# Designing a minibinder for cytoglobin

Target, cytoglobin: MEKVPGAMETERRERSEELSEAERKAVQETWARVYANCEDVGVAILVRFFVNFPSAKQYFSQFQHMEDPVEMEQSTQLRKHARRVMGALNTVLENLHDPDKVSSVLALVGKAHALKHKVEPVYFKILSGVIVEVIAEEFADNFPAETQRAWAKVRSLIYTHVTAAYKEVGWGQQIPHATVPPATLPSSLP

Starting binder: DEEEVRKEADDEYRLIIKVLKQVYFYDDDDEDDEESDEKFLKEIGEEELKFAIKILKKKYEKSSNDEKKERIKEYIDKLIEELIEKIREEKRQ

Predicted complex (target, then binder):
């Protein structure tokens, strides 16, 4: 059966969303330990995110002028946002077995960020990369290549759904001159 | 069994509202009560409300259980009513 190029890419996108049972377990098991300390880990993630990618602070008026990591770590508002970020990711990861739920959750996340917060979609790729870095550090010498690949699939799943949501609401019809991503984006993850 | 499928529909709706609250930085009560959800729905924009409706309609179409479909439809109708009210308020301004 012959496939048109657009149909083939759509099928690949759908297949890339399907992690194996073993991959889902690896992600959920490593996530469960991290989520037990979700506020502290979430704060570490956000501090690293804002320190390494300061342009991301443009979307958070209360954090724009914070440059000291110690001040960030003590911020009640940053800790509250960390709970939101960790909670949203937990919602996705709890539902990995159900592609329709994952699709629905990520569509809501993407569309709201595109329309309400007007966040450049590349920051989802940046943030998820920081998240995996922090997770890997929490597991030090017990984060094998198989687990790393499983998390790479989760990152790809998230970014694919978010960018599809952005496209659906018409993002990209306007040149994003005010929100240019940092030139030194991480390129170590697939 | 029928109580179980109605709970599934309630959980799907609650998931949508929970995610919307997270992405809108809405809090602080973090409660699952209807009064908090109703207040939140008045604060979101028309386009986001349309997203929620669209997602629920898709779930309605995929459901094969009549009780679940009916419960999902109740939520769809509720959100449509809120959307209509938002449109009326914009026209009054």
């Amino acid at each position: 059966m012959e496939k048109v190029p657009g149909a083939m890419e759509t099928e690949r996108r759908e297949r890339s969303e399907e992690l194996s049972e073993a991959e889902r377990k690896a992600v959920q098991e490593t996530w469960a330990r991290v989520y037990a300390n979700c506020e502290d880990v979430g704060v570490a993630i956000l501090v690293r995110f804002f320190v390494n990618f300061p342009s991301a602070k443009q979307y958070f008026s209360q954090f724009q002028h914070m440059e000291d990591p110690v001040e960030m770590e003590q911020s009640t508002q940053l800790r509250k946002h960390a709970r939101r970020v960790m909670g949203a990711l937990n919602t996705v990861l709890e539902n990995l077995h159900d592609p329709d739920k994952v699709s629905s959750v990520l569509a809501l996340v993407g569309k709201a960020h595109a329309l309400k917060h007007k966040v450049e979609p590349v920051y989802f790729k940046i943030l998820s990369g920081v998240i995996v870095e922090v997770i890997a550090e929490e597991f030090a010498d017990n984060f094998p290549a198989e687990t790393q690949r499983a998390w790479a699939k989760v990152r790809s799943l998230i970014y694919t759904h978010v960018t599809a949501a952005y496209k659906e609401v018409g993002w990209g019809q306007q040149i994003p001159h005010a929100t240019v991503p940092p030139a030194t984006l991480p390129s170590s993850l697939p | 069994d029928e109580e179980e499928v109605r709970k599934e529909a309630d959980d799907e709706y609650r998931l949508i509202i929970k995610v919307l609250k997270q992405v809108y930085f809405y809090d602080d009560d973090d409660e699952d009560d209807e009064e908090s959800d109703e207040k939140f729905l008045k604060e979101i924009g028309e386009e986001e409300l349309k997203f929620a409706i669209k997602i629920l309609k898709k779930k309605y179409e995929k459901s094969s259980n009549d009780e679940k479909k009916e419960r999902i439809k109740e939520y769809i109708d509720k959100l449509i009513e809120e959307l209509i009210e938002k449109i009326r308020e914009e026209k009054r301004q």

However plausible they seem, all structures and binding effects described here are computed predictions, not measurements.

## Helix 1, its loop and the other helices

Mutant 1. The binder's Tyr24 rests against the target's Ala112 and Lys116, and its Phe25 against Phe60, His81, Arg84 and His117. Would changing tyrosine 24 to proline and phenylalanine 25 to tyrosine make the binder better?

Prediction: Probably not; it looks worse. The binder shifts, Pro24 takes over Val23's backbone hydrogen bond to target His117, and Tyr25 only grazes that histidine. Lost aromatic packing may outweigh Gln22's new hydrogen bonds to target Gly87 and Thr91.

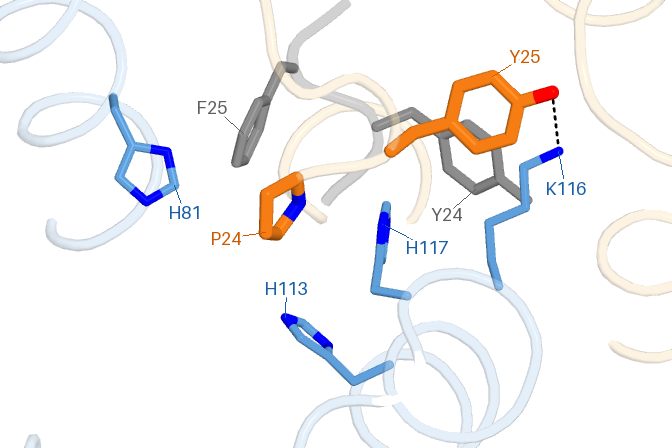
Tyrosine 24 to proline and phenylalanine 25 to tyrosine, with old side chains (gray) overlaid on the new pose (orange) beside target His81, His113, Lys116 and His117 (blue). Dashes in these pictures mark polar contacts in a single prediction; the description keeps to bonds found in a majority of the models.

Mutant 2. Binder Val19, in helix 1, touches target Val105 and Leu108; Ile55, in helix 3, also meets Leu108. If built, would a mutant with valine 19 to methionine and isoleucine 55 to valine outbind the starting design?

Prediction: Probably not; it would fall far short. No reliable binding arrangement emerges. Methionine may be too long here, though the substitutions cannot be separated.

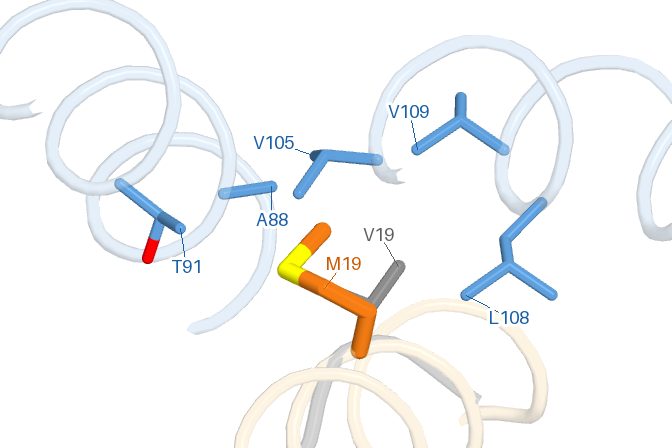
Valine 19 to methionine, with target Ala88, Thr91, Val105, Leu108 and Val109.

Mutant 3. Binder Asp77, in helix 4, makes no lasting target contact. What is the call on aspartate 77 to glutamate: keep, cut or indifferent?

Prediction: Indifferent; computed binding is flat. Glutamate keeps the charge and likewise stays off the target.

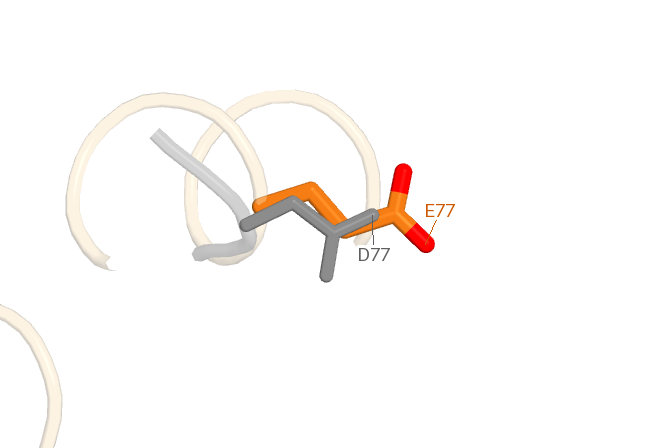
Aspartate 77 to glutamate, with no target residue nearby.

Mutant 4. Binder Tyr24 touches target Ala112 and Lys116, Phe51 touches Lys111 and Leu115, and Ile55 touches Leu108. Do tyrosine 24 to phenylalanine, phenylalanine 51 to tyrosine and isoleucine 55 to leucine tend to improve or spoil binding?

Prediction: They tend to spoil it. Phe24 keeps its partners, Tyr51 trades target Leu115 for Ala107 and Leu108, and Leu55 adds Ser104. These contacts do not clearly explain the decline.

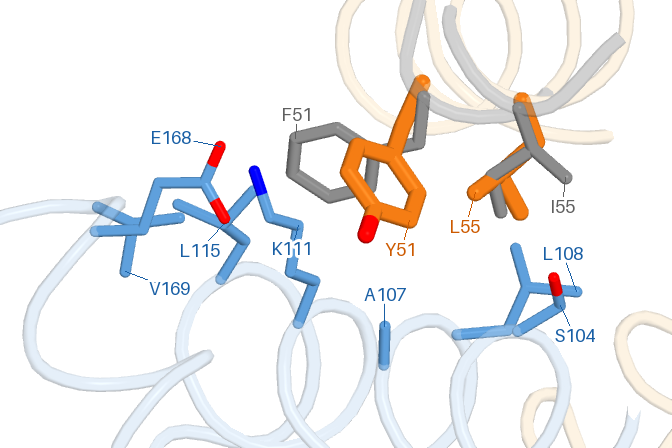
Phenylalanine 51 to tyrosine and isoleucine 55 to leucine, with target Ser104, Ala107, Leu108, Lys111, Leu115, Glu168 and Val169.

Mutant 5. Binder Lys18 grazes target Thr91, Phe25 lies against the His81 patch, and Lys54 pairs with Glu168 near the like-charged Lys111. With lysine 18 to threonine, phenylalanine 25 to tyrosine and lysine 54 to arginine, does the binder hold on more tightly?

Prediction: Seemingly not; its modelled grip stays similar. Thr18 makes no lasting contact, Tyr25 loses only target Phe60, and Arg54 behaves like lysine. Binder Phe51 trades Leu115 for Ala107 and Leu108. Conserving ring and charge probably limits the effect.

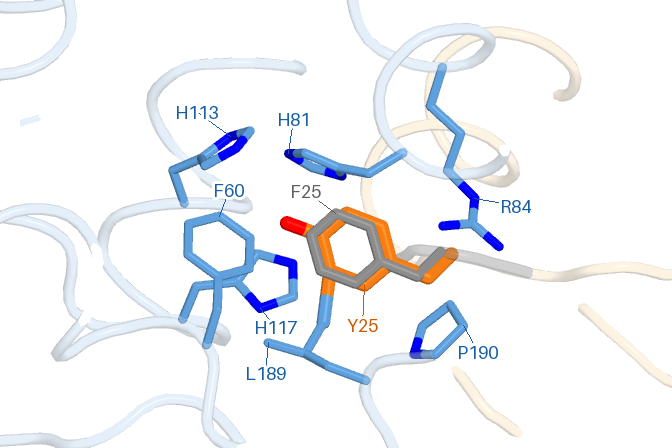
Phenylalanine 25 to tyrosine, with target Phe60, His81, Arg84, His113, His117, Leu189 and Pro190.

## The periphery

Mutant 6. Binder Asp11, Asp37 and Glu46, in helices 1, 2 and 3, have no persistent target partners. Would aspartate 11 to glutamate, aspartate 37 to asparagine and glutamate 46 to proline make the binder better?

Prediction: Probably, yes, and this replaces the start as the working design. None of the new residues engages the target steadily, so contacts leave the gain unexplained.

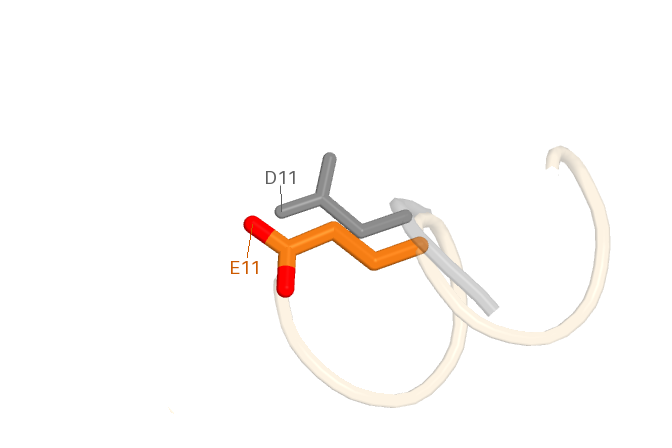
Aspartate 11 to glutamate, with no target residue close enough to draw.

Mutant 7. Binder Lys91, in helix 4, lacks a stable target contact. If built, would the lysine 91 to glutamine mutant outbind the working design?

Prediction: Probably not; they would be even. Glutamine finds no partner either, and lysine stays.

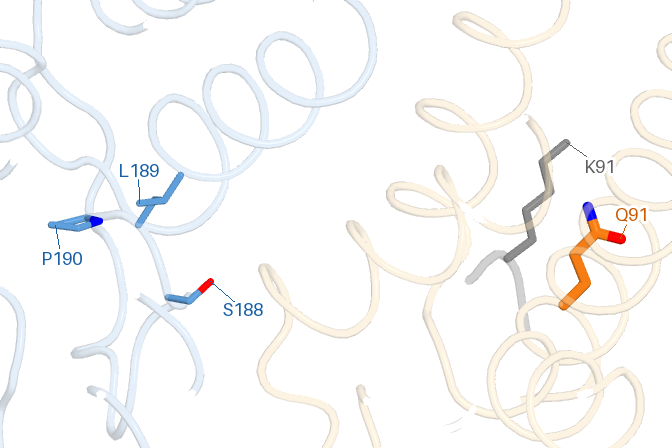
Lysine 91 to glutamine, with target Ser188, Leu189 and Pro190.

## Around the target's Leu108

Mutant 8. Binder Phe51 leans on target Lys111 and Leu115. Is phenylalanine 51 to isoleucine one to keep, cut or treat with indifference?

Prediction: Indifferent; expected binding is level, so phenylalanine stays. Ile51 meets target Leu108 and Lys111, suggesting that a branched hydrophobic side chain can stand in for the ring.

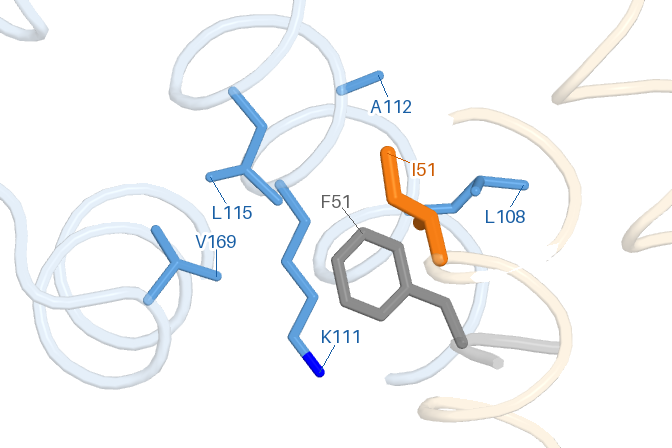
Phenylalanine 51 to isoleucine, with target Leu108, Lys111, Ala112, Leu115 and Val169.

Mutant 9. Binder Leu15 touches target Lys101 and Val105, Val19 touches Val105 and Leu108, and Glu48 has no regular partner. Do leucine 15 to asparagine, valine 19 to aspartate and glutamate 48 to leucine improve or spoil binding?

Prediction: They are expected to spoil it badly. The binder has no dependable placement, plausibly because polar and charged groups must shed water to lie against a hydrophobic surface.

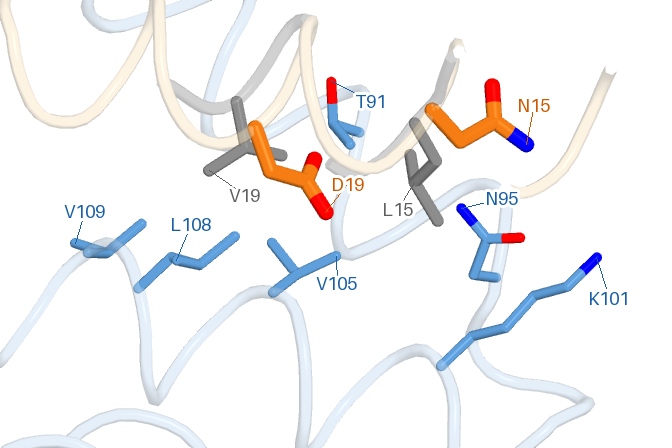
Leucine 15 to asparagine and valine 19 to aspartate, overlaid on the earlier pose, with target Thr91, Asn95, Lys101, Val105, Leu108 and Val109.

Mutant 10. Binder Gln22 touches target Ala88 and hydrogen-bonds to Gly87's backbone; Phe51 meets Lys111 and Leu115, and Ile55 meets Leu108. Do glutamine 22 to leucine, phenylalanine 51 to isoleucine and isoleucine 55 to valine tighten the binder's hold?

Prediction: Seemingly yes, and all three enter the working design. Leu22 keeps target Ala88, Ile51 adds Leu108, and Val55 adds Ser104. Binder Glu48 gains a salt bridge to Lys116, while Lys54 loses its bridge to Glu168. A better hydrophobic fit may be responsible, though Ile51 alone is neutral. Val55's presence here points toward methionine as mutant 2's problem.

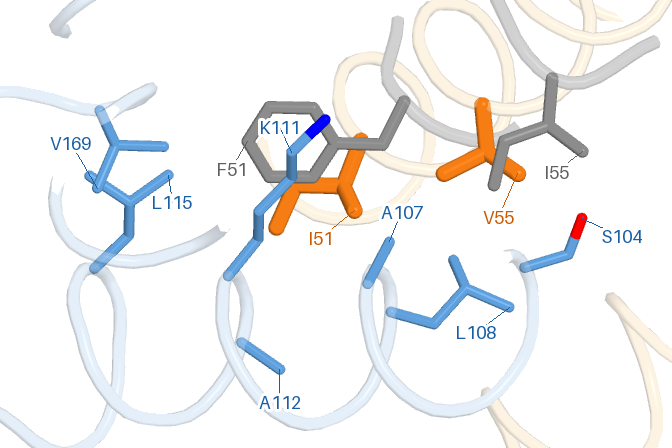
Phenylalanine 51 to isoleucine and isoleucine 55 to valine, with target Ser104, Ala107, Leu108, Lys111, Ala112, Leu115 and Val169.

Mutant 11. Binder Val19 sits on target Val105 and Leu108, Phe25 on His81, Arg84 and His117, and Glu47 brushes Pro190. Would valine 19 to tyrosine, phenylalanine 25 to asparagine and glutamate 47 to serine make the binder better?

Prediction: Probably not; it looks far worse. No convincing complex emerges. Crowding at position 19 and losing the ring at 25 could both contribute.

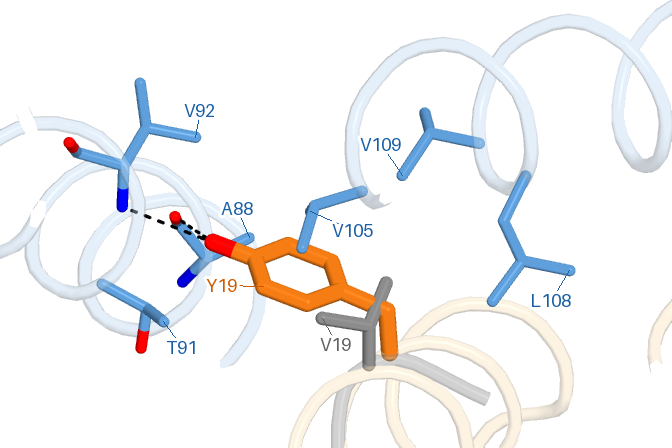
Valine 19 to tyrosine, with target Ala88, Thr91, Val92, Val105, Leu108 and Val109.

Mutant 12. Binder Leu20, in helix 1, touches target Leu108. Once built, would the leucine 20 to methionine mutant outbind the working design?

Prediction: Most likely, yes, and it is carried forward. Met20 still touches Leu108, and binder Asp29 gains a salt bridge to target Arg84. This lone substitution earns the credit, perhaps because flexible methionine lets the helix settle better.

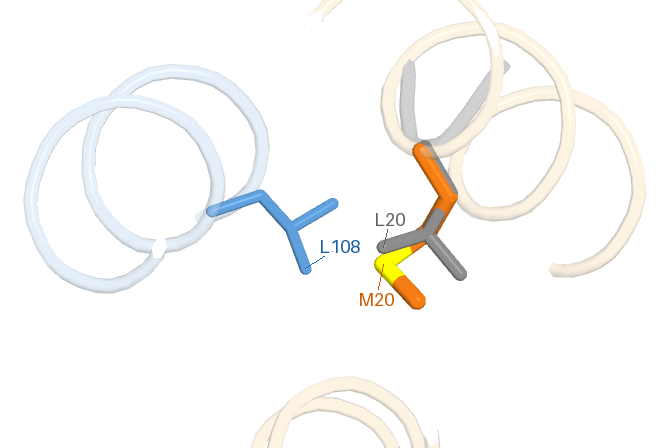
Leucine 20 to methionine, with target Leu108.

## The charged rim and hydrophobic centre

Mutant 13. In helix 3, binder Lys54 only skims target Lys111, and Lys58 has no lasting contact. What is the call on lysine 54 to serine with lysine 58 to proline: keep, cut or indifferent?

Prediction: Keep; computed binding improves, and both join the working design. Ser54 hydrogen-bonds to target Lys111, while Pro58 remains unengaged. Binder Leu15, Ile16 and Val55 add contacts with Thr91, Ser104 and Ala107, respectively. Less positive charge near Lys111 may help, as might proline reshaping the helix.

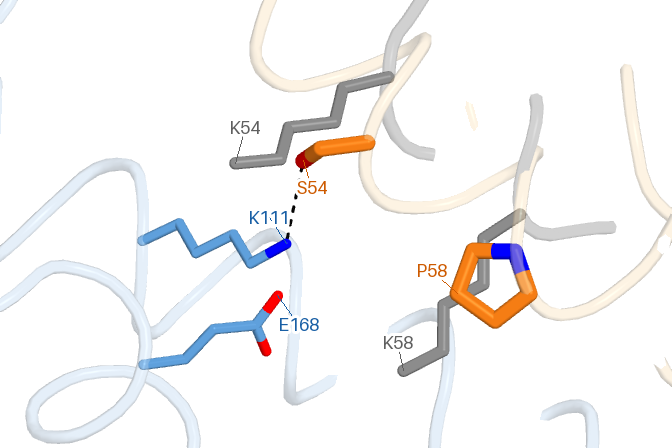
Lysine 54 to serine and lysine 58 to proline, with target Lys111 and Glu168.

Mutant 14. Binder Val19 contacts target Val105 and Leu108; Val23 contacts Val109 and Ala112, its backbone hydrogen-bonding to His117. With valine 19 to tryptophan and valine 23 to tyrosine, does the binder hold on more tightly?

Prediction: Seemingly not; its modelled grip loosens greatly. Trp19 reaches target Ala88, Thr91, Val92, Val105 and Val109 but leaves Leu108. Tyr23 touches only His113, losing the hydrogen bond. The bulky rings probably wedge helix 1 out of place, since binder Ile16, Leu22 and Phe25 also lose contacts.

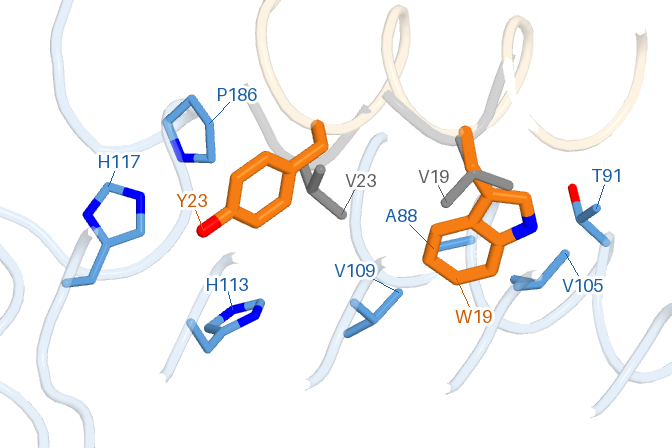
Valine 19 to tryptophan and valine 23 to tyrosine, with target Ala88, Thr91, Val105, Val109, His113, His117 and Pro186.

Mutant 15. Binder Val19 meets target Val105 and Leu108, while Asp29 and Lys62 form salt bridges with Arg84 and Asp100, respectively. Do valine 19 to histidine, aspartate 29 to glutamate and lysine 62 to arginine tend to improve or spoil binding?

Prediction: They tend to spoil it severely. Both bridges survive and Glu29 adds target Arg83, but His19 trades Leu108 for Ala88 and Thr91. The larger, more polar histidine is the likeliest cause.

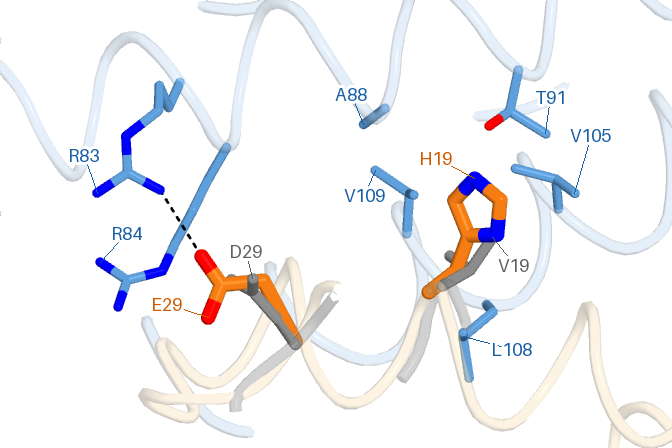
Valine 19 to histidine and aspartate 29 to glutamate, with target Arg83, Arg84, Ala88, Thr91, Val105, Leu108 and Val109.

## The whole interface

The best design is mutant 13, predicted to bind far better than the start: DEEEVRKEADEEYRLIIKVMKLVYFYDDDDEDDEESNEKFLKEIGPEELKIAISVLKPKYEKSSNDEKKERIKEYIDKLIEELIEKIREEKRQ

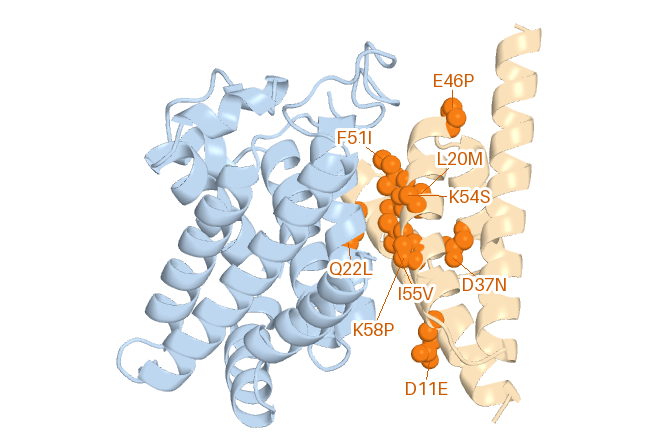
The final complex, with the target pale blue, the binder pale orange and substituted side chains as orange spheres.

The predictions favor a hydrophobic face on binder helix 1: Leu15, Ile16, Val19, Met20 and Val23 covering target Val105, Leu108, Val109 and Ala112, with Leu22 against Ala88. Aromatic rings at binder positions 24 and 25 and branched hydrophobic residues at 51 and 55 extend that surface. At the rim, the favored design pairs binder Glu11, Asp29 and Glu48 with target Lys101, Arg84 and Lys116, binder Lys59 and Lys62 with Asp100, and binder Ser54 with Lys111.

Above all, the predictions favor compact, hydrophobic valine at binder position 19: every mutant replacing it fares far worse, although each carries other substitutions too. They argue against bulk or polarity there and, more tentatively, against a large ring at 23 or removing the rings at 24 and 25.